Scientist: The target is a virulence protein from Alistipes: MKNEFGSLSIENGNVTIELSSDGTVWMTQWQIARLFGVFVAAINNNIRSIYKSKHVNEYRTHRMSGYVDFYNLEMIAALSFCVGSMESEAFRKWLLYRPQQKMIVMQVDADDRQKVS

The starting nanobody, numbered sequentially along its chain, is: QVQLQESGGGLVQPGGSLRLSCAASGFTLSSSIMSWVRQAPGEGREWVSGILGDGDMKDYADSVKGRFTIARDNVKNTLYLLMDSLKSDDTAVYYCAKLSFPYRGGILTIQDSWGQGTQVTVSS

Backbone model:
């Protein structure tokens, strides 16, 4: 079965991710609240604020499947900067250290992203 | 092309203050997720602070809360880190980083852009 939604979890500061077929994860606001260890009200308020300010593109980062709203990895990353928890900090670190392993901008262009140079 | 240039580092005594700047070009700061990250000699990278939007959405690592302030000037397209009450443990190269999520062939990817860093040394 193809993974249509992916999965993302944070446990004891360790980030585990399984990407969907479109290279992201799709999570509900309840799943994101559980991910970051915060109340869903904080997630909902920040989603509304992020879209109102146009910090991320709603068309690309939100979809409905059935009667349920799903948010992609870009919105989840934006939310990690908007909520304060051990889990959100761990996720922010993982995002930045992951790019270190994929690409270094200083002396290397993008044609060798699997090696740090 | 995205470019980030840090400045404002230097030598400072414990308890002193510095303001770091990150001049950005090739993109608009106000629509980007921006971070300060530091690396001390012989250690891994440490996320220091991040900011999203017009400056209302920001957070700090516990090690710098109450001492550091992140800010951005959207007119100058410049990110700042105001560092107060500096300690020897704050000695590091400080990097400004942009996080982006480009689509390539219909697949979302995670991409970052980094400046070259500015050295902060707190002598004790």
């Amino acid at each position: 079965m193809k993974n249509e939604f992916g999965s993302l979890s944070i446990e004891n500061g360790n980030v585990t991710i399984e990407l969907s077929s479109d290279g992201t994860v799709w999570m509900t606001q309840w799943q994101i609240a559980r991910l970051f260890g915060v109340f869903v009200a904080a997630i909902n308020n920040n989603i509304r604020s992020i879209y109102k300010s146009k910090h991320v593109n709603e068309y690309r980062t939100h979809r409905m499947s059935g009667y349920v709203d799903f948010y992609n990895l870009e919105m989840i990353a934006a939310l990690s900067f908007c909520v304060g928890s051990m889990e959100s900090e761990a996720f922010r670190k993982w995002l930045l250290y992951r790019p270190q392993q994929k690409m270094i901008v200083m002396q290397v262009d993008a044609d060798d992203r699997q090696k740090v140079s | 092309q995205v470019q980030l240039q840090e400045s404002g580092g230097g030598l400072v005594q414990p308890g002193g203050s510095l303001r770091l700047s990150c001049a950005a070009s090739g993109f608009t700061l106000s629509s980007s997720i921006m971070s300060w990250v530091r690396q001390a000699p012989g250690e891994g990278r440490e996320w220091v602070s991040g900011i999203l939007g017009d400056g209302d959405m920001k957070d700090y690592a516990d090690s710098v809360k109450g001492r550091f302030t992140i800010a951005r000037d959207n007119v100058k397209n410049t990110l700042y880190l105001l560092m107060d009450s500096l300690k020897s443990d704050d000695t590091a190269v400080y990097y400004c980083a942009k996080l982006s999520f480009p689509y390539r062939g219909g697949i979302l990817t995670i991409q970052d852009s980094w400046g070259q860093g500015t050295q902060v040394t707190v002598s004790s």

Colleague: All structures and outcomes here are computed predictions, untested by experiment.

Scientist: What do the binder mutations p.Leu52Val and p.Met57Leu do in CDR2?

Colleague: Their predicted effect is negative, so the starting design stays as the reference, our best so far. There, Leu52 rests against target Ile50, His55 and Ala78, and Met57 against target Ser49, Ile50 and Cys82. The candidate has no reliable pose. Its shorter side chains may not reach that patch, though neither can be blamed alone.

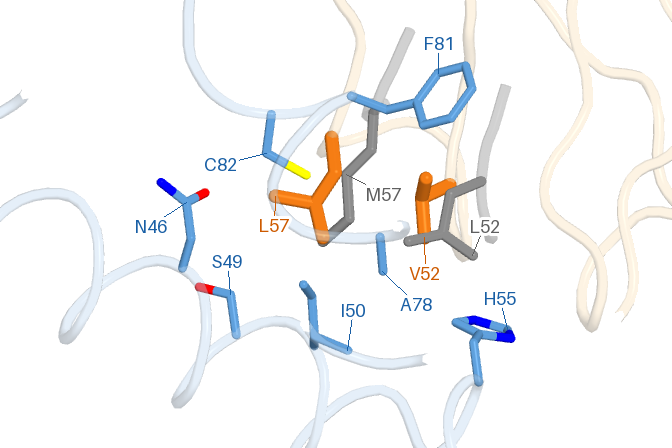
Binder p.Met57Leu and p.Leu52Val near target Ile50, His55 and Cys82, with old side chains gray, new ones orange and target residues blue. Dashes in these pictures mark polar contacts in a single prediction; the text counts only contacts that most of the models share.

Scientist: How about p.Leu99Asp with p.Tyr103Trp, in CDR3?

Colleague: The pair has a negative predicted effect. In the reference, Leu99 touches target Leu95, while Tyr103 lies against target Arg60 and hydrogen-bonds to its backbone. The candidate's placement is uncertain. Burying a charge beside leucine could be costly, as could losing the tyrosine hydroxyl.

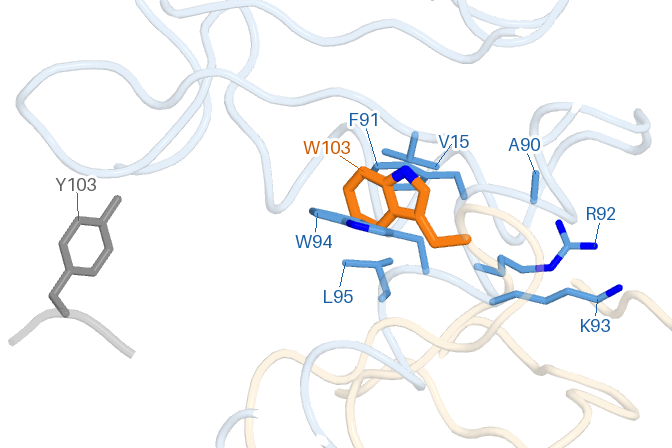
Binder p.Tyr103Trp, overlaid on the reference pose, with target Phe91, Trp94 and Leu95.

Scientist: And p.Leu108Arg, further along that loop?

Colleague: The prediction is negative. Leu108 sits against target Thr24 and shares a backbone hydrogen bond with target Asp22. Arginine could in principle keep that bond, so its long, charged side chain is the likelier problem, but no dependable pose shows this.

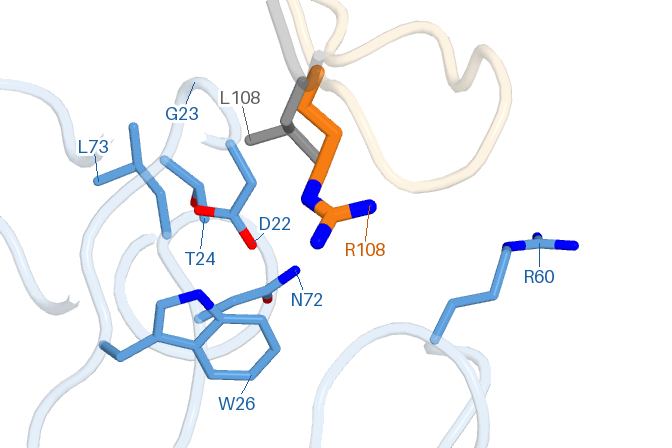
Binder p.Leu108Arg with target Asp22, Gly23 and Thr24.

Scientist: What if p.Ser35Asp, p.Gly50Ser, p.Tyr103Met and p.Leu108Gly come together?

Colleague: Together their predicted effect is negative. Binder Ser35 in CDR1 and Gly50 in CDR2 graze target Phe81, and Ser35 also brushes target Leu96, an unpromising setting for a charge. The CDR3 mutations remove the side chains that meet target Arg60 and Thr24. With the complex unresolved, any of these could matter.

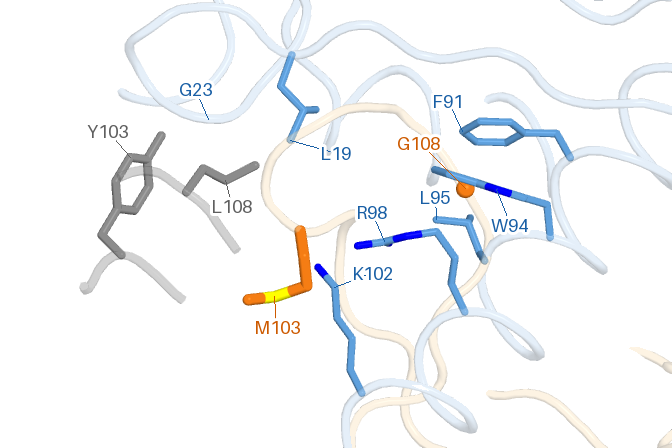
Binder p.Leu108Gly and p.Tyr103Met, overlaid on the reference pose, with target Gly23, Trp94 and Arg98.

Scientist: What does p.Phe101Ile do alone?

Colleague: It comes out negative in the prediction. Phe101, in CDR3, covers target Leu73, Glu74 and Ala77 on a helix, whereas the isoleucine candidate cannot be placed confidently. That suggests hydrophobicity alone is insufficient here.

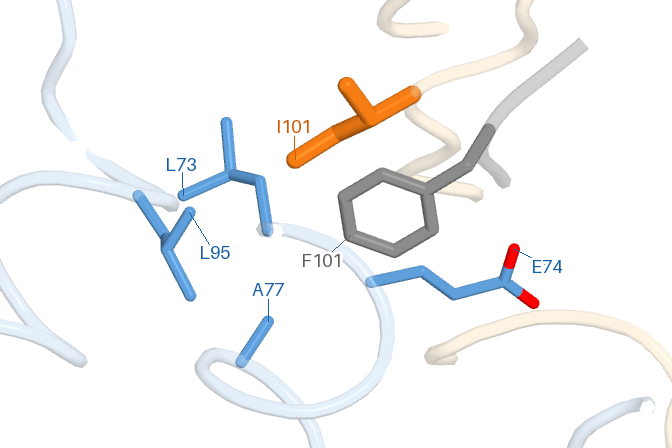
Binder p.Phe101Ile with target Leu73, Glu74 and Ala77.

Scientist: And a small polar residue there, p.Phe101Ser?

Colleague: Its predicted effect is also negative. No trustworthy pose emerges, and serine presumably leaves bare the helical surface that the ring covers.

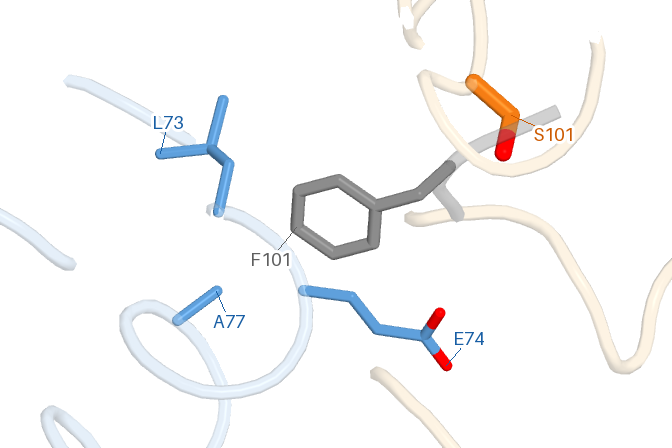
Binder p.Phe101Ser with target Leu73, Glu74 and Ala77.

Scientist: How does a candidate with p.Met57Leu, p.Arg104Gly, p.Gly106Leu and p.Asp112Tyr fare?

Colleague: The predicted effect is neutral, and the reference stays. In CDR3, Gly104 gains a backbone hydrogen bond to target Asn72, and Leu106 meets target Gly23. Tyr112 leans on target Leu96 and hydrogen-bonds to the backbone there and at Leu95. However, Leu57 keeps only target Cys82, and the shifted binder loses packing from Leu99 and Tyr103, along with Leu108's backbone bond. Gains and losses seem to cancel.

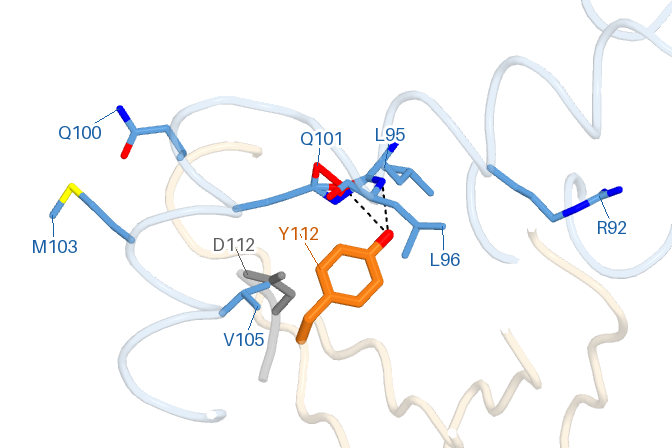
Binder p.Asp112Tyr with target Leu95, Leu96 and Gln100.

Scientist: What about p.Asp112Asn by itself?

Colleague: The predicted effect is positive, and this becomes the reference. Asp112 only skims target Leu96 and Gln100, whereas Asn112 hydrogen-bonds to the backbone of target Leu95 and Leu96. An amide can donate to backbone carbonyls where a carboxylate cannot, which probably explains the gain. The pose also shifts: binder Leu99 reaches target Phe81, binder Asp59 loses its salt bridge to target Arg92, and binder Asp62 escapes the like charge of target Glu89.

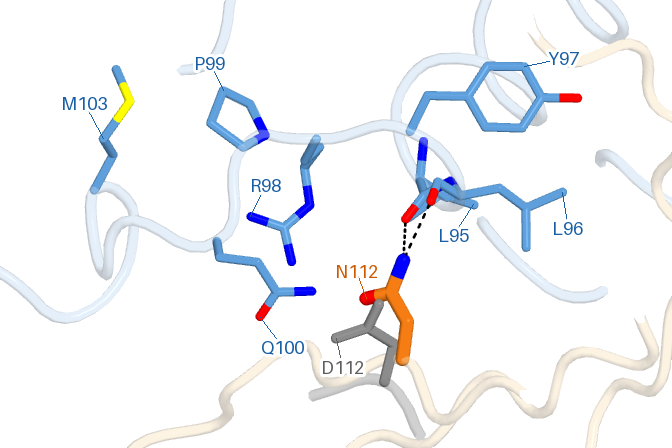
Binder p.Asp112Asn with target Leu95, Leu96 and Arg98.

Scientist: From there, what do p.Ile33Leu, p.Met57Ser, p.Thr109Val and p.Ile110Phe do?

Colleague: They have a strongly negative predicted effect. In the reference, CDR1's Ile33 fits against target Ala77, Ala78 and Phe81, and CDR3's Ile110 against target Leu73, Trp94 and Arg98. Met57 covers the patch around target Cys82, while Thr109 has no steady partner. The candidate finds no convincing pose, perhaps because several packing surfaces change at once.

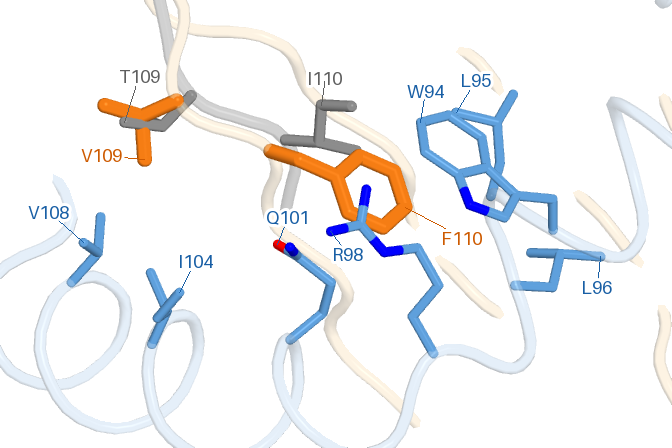
Binder p.Ile110Phe and p.Thr109Val with target Trp94, Leu95 and Arg98.

Scientist: And p.Gly53Leu with p.Phe101Ile?

Colleague: The prediction is strongly negative. Gly53 in CDR2 lies just within reach of target Ser53 and His55, and Phe101 now contacts target Glu74, Ala77 and Leu95. The new arrangement is uncertain. Losing the ring is already unfavorable alone, and leucine might add crowding.

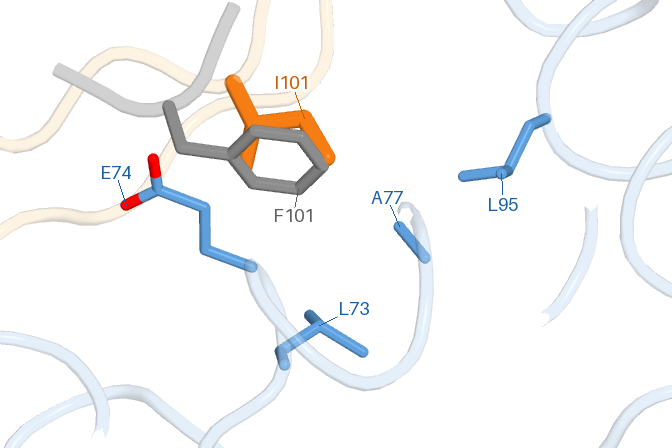
Binder p.Phe101Ile with target Glu74, Ala77 and Leu95.

Scientist: What happens with p.Asn112Tyr?

Colleague: A large negative effect is predicted. The amide that bonds to the backbone of target Leu95 and Leu96 is gone, and no reliable pose remains. Tyrosine does bond there in the earlier neutral combination, so its fit may depend on the surrounding loop and pose.

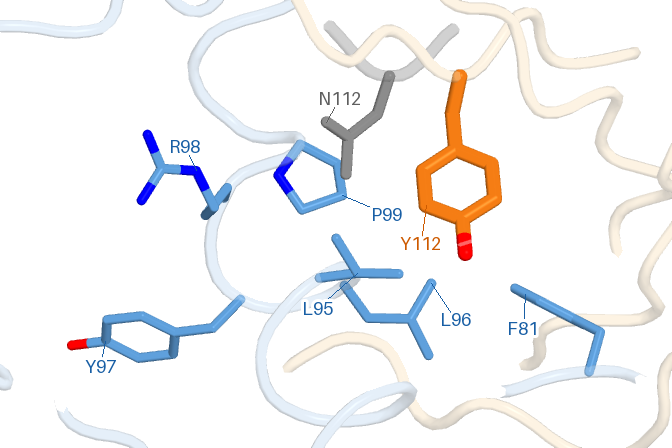
Binder p.Asn112Tyr with target Leu95, Leu96 and Tyr97.

Scientist: How about p.Phe101Ile with p.Asn112Arg?

Colleague: Here too the predicted effect is strongly negative. The binder gives up both its ring against target Ala77 and its compact amide beside target Leu95 and Leu96. Arginine donates hydrogen bonds but may be too long, although the unsettled pose and paired mutations leave that open.

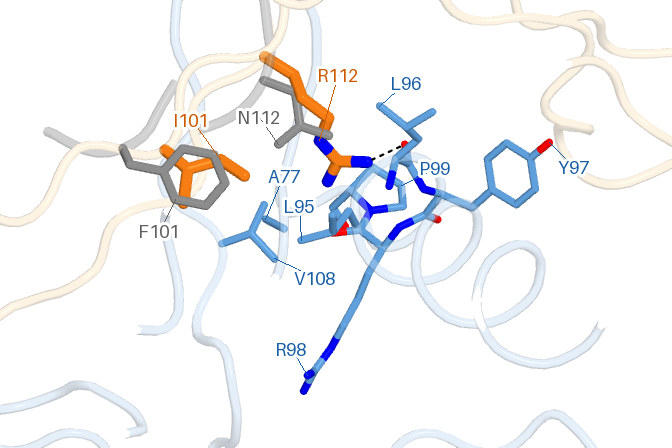
Binder p.Asn112Arg and p.Phe101Ile with target Ala77, Leu95 and Leu96.

Scientist: What of p.Asp59Glu in CDR2 with p.Gly106Pro in CDR3?

Colleague: Their effect is predicted to be strongly negative. Asp59 only brushes target Phe81 in this reference, as Gly106 does target Asp22, so the contacts don't explain why the candidate lacks a clear pose. Proline might restrict a backbone shape the loop needs.

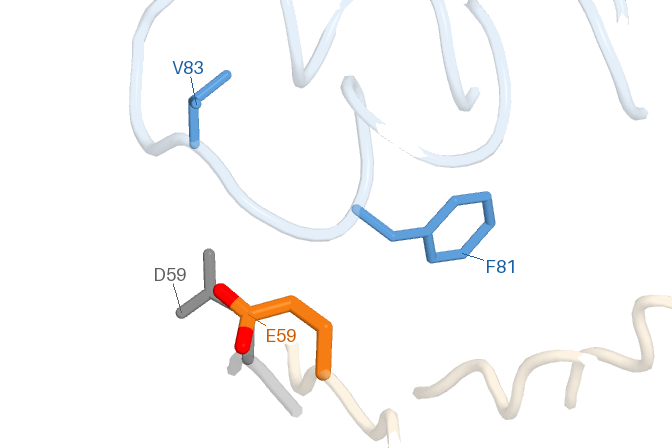
Binder p.Asp59Glu with target Phe81 and Val83.

Scientist: And p.Ser32Gln, p.Ile33Phe, p.Ile107Leu and p.Thr109Leu?

Colleague: That set is strongly negative in the prediction. Binder Ser32 and Thr109 have little contact to lose, but Ile33 nestles against target Ala77, Ala78 and Phe81, and Ile107 against target Asp22. A ring at position 33 could be too bulky, though the candidate cannot be positioned reliably and no mutation is isolated.

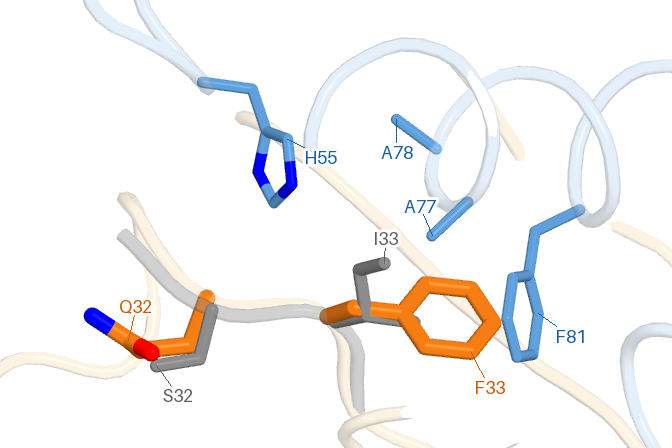
Binder p.Ile33Phe and p.Ser32Gln, overlaid on the reference pose, with target His55, Ala77, Ala78 and Phe81.

Scientist: What comes of p.Ser30Ala, p.Asp54Thr, p.Leu99Ile and p.Pro102Leu?

Colleague: The predicted effect is positive, and all four enter the reference. Ile99 keeps target Leu95 and trades target Phe81 for Leu96. In CDR2, Thr54 loses a backbone bond to target Ser53 but lies against it and target His55. Position 30 still only grazes that histidine, and position 102 has no steady contact.

As the pose shifts, binder Ser35 meets target Leu96, Asp59 regains target Arg92, and Tyr103 hydrogen-bonds to target Glu74. Binder Ile33, Trp47 and Phe101 lose some packing. The benefit may come from this overall reseating, and no single mutation can take the credit.

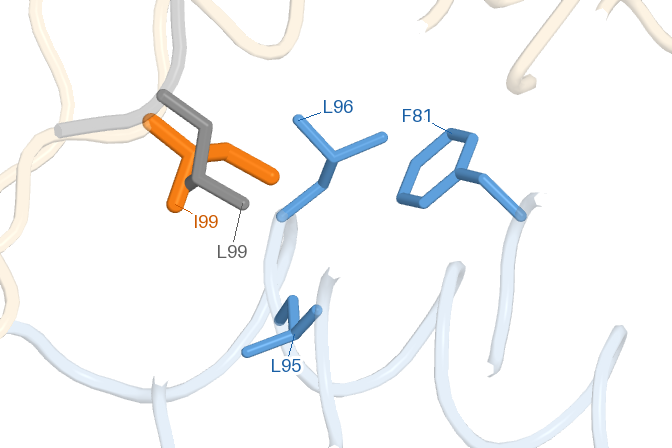
Binder p.Leu99Ile with target Phe81, Leu95 and Leu96.

Scientist: What does the reversal p.Thr54Asp do?

Colleague: The prediction is essentially unchanged, so the reference keeps threonine. In a shifted pose, Asp54 still touches target His55 but no longer rests on target Ser53, suggesting that contact matters little.

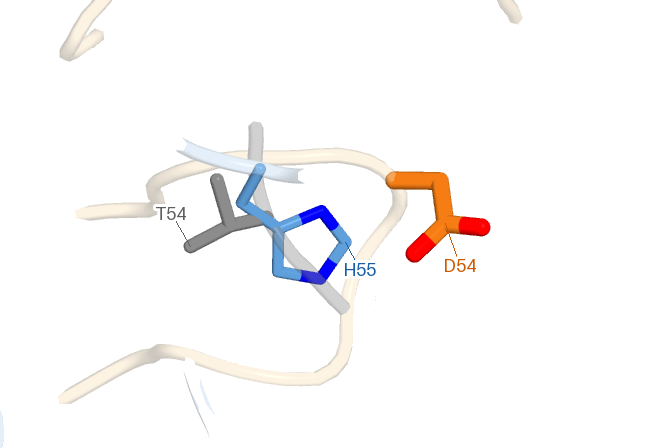
Binder p.Thr54Asp beside target His55, with the old binder overlaid on the new pose.

Scientist: How does p.Phe101Arg fare?

Colleague: Its predicted effect is strongly negative. In the reference, the ring lies on target Glu74 and Ala77. Arginine could in principle pair with that glutamate, but the candidate has no dependable pose. As with isoleucine and serine, the likely cost is losing a flat, nonpolar ring against the helix.

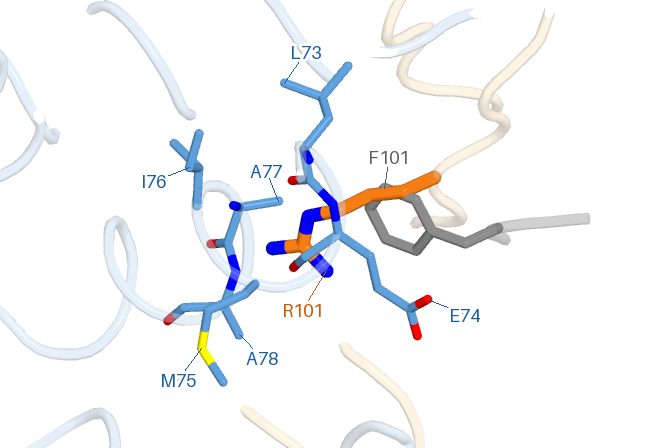
Binder p.Phe101Arg, overlaid on the reference pose, with target Leu73, Glu74 and Ala77.

Scientist: And p.Ser35Phe together with p.Thr54Asp?

Colleague: This has a positive predicted effect and becomes the reference. Ser35 reaches only target Leu96, while Phe35 spans target Phe81 and Leu96. The pose adjusts, bringing framework Val37 onto that leucine and leaving Asp54 scarcely touching target His55. Since p.Thr54Asp alone is neutral, the ring probably supplies the gain by filling a hydrophobic space.

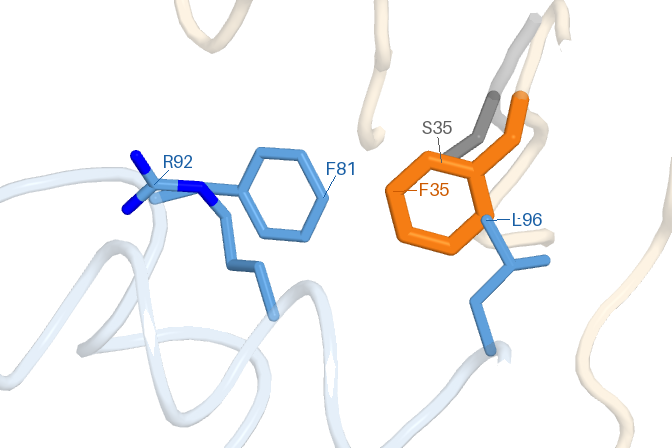
Binder p.Ser35Phe with target Phe81, Arg92 and Leu96.

Scientist: Which candidate is best overall?

Colleague: That last one, which ranks far above the start and has a confidently predicted interface. It carries p.Ser30Ala, p.Ser35Phe, p.Leu99Ile, p.Pro102Leu and p.Asp112Asn, and its sequence is: QVQLQESGGGLVQPGGSLRLSCAASGFTLASSIMFWVRQAPGEGREWVSGILGDGDMKDYADSVKGRFTIARDNVKNTLYLLMDSLKSDDTAVYYCAKISFLYRGGILTIQNSWGQGTQVTVSS

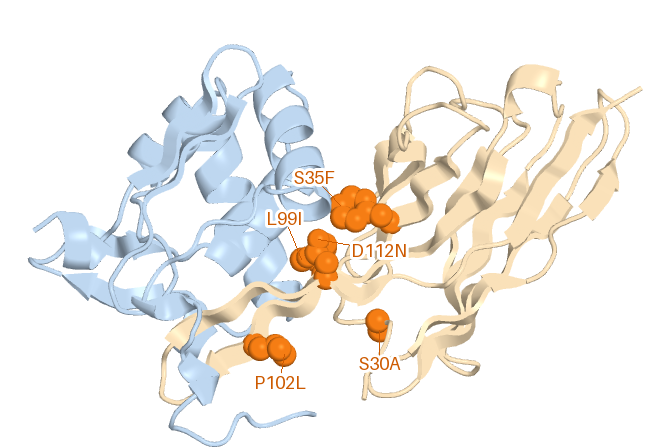
The whole final complex, with the target pale blue, the binder pale orange and the side chains that differ from the start as orange spheres.

Scientist: So what does this target want from a binder?

Colleague: The predictions favor hydrophobic cover for target Phe81 and Leu96. An aromatic ring at binder position 35 spans both, with binder Ile33 and Leu52 on the phenylalanine, and Val37, Trp47, Ile99 and Trp114 around the leucine. They also favor keeping binder Phe101 against target Glu74 and Ala77, and nonpolar side chains at positions 57, 108 and 110.

Among polar contacts, the clearest preference is a small neutral amide at binder position 112, bonding to the backbone of target Leu95 and Leu96. The best model also pairs binder Asp59 with target Arg92, binder Tyr103 with target Asn72 and Glu74, and the backbone of binder Leu108 with that of target Asp22.

The predictions argue against removing the ring at 101, putting arginine at 108, or having aspartate or tyrosine in place of asparagine at 112. Charges at 35 or 99 and extra bulk at 33 or 110 also look unfavorable, though that evidence comes only from combined mutations.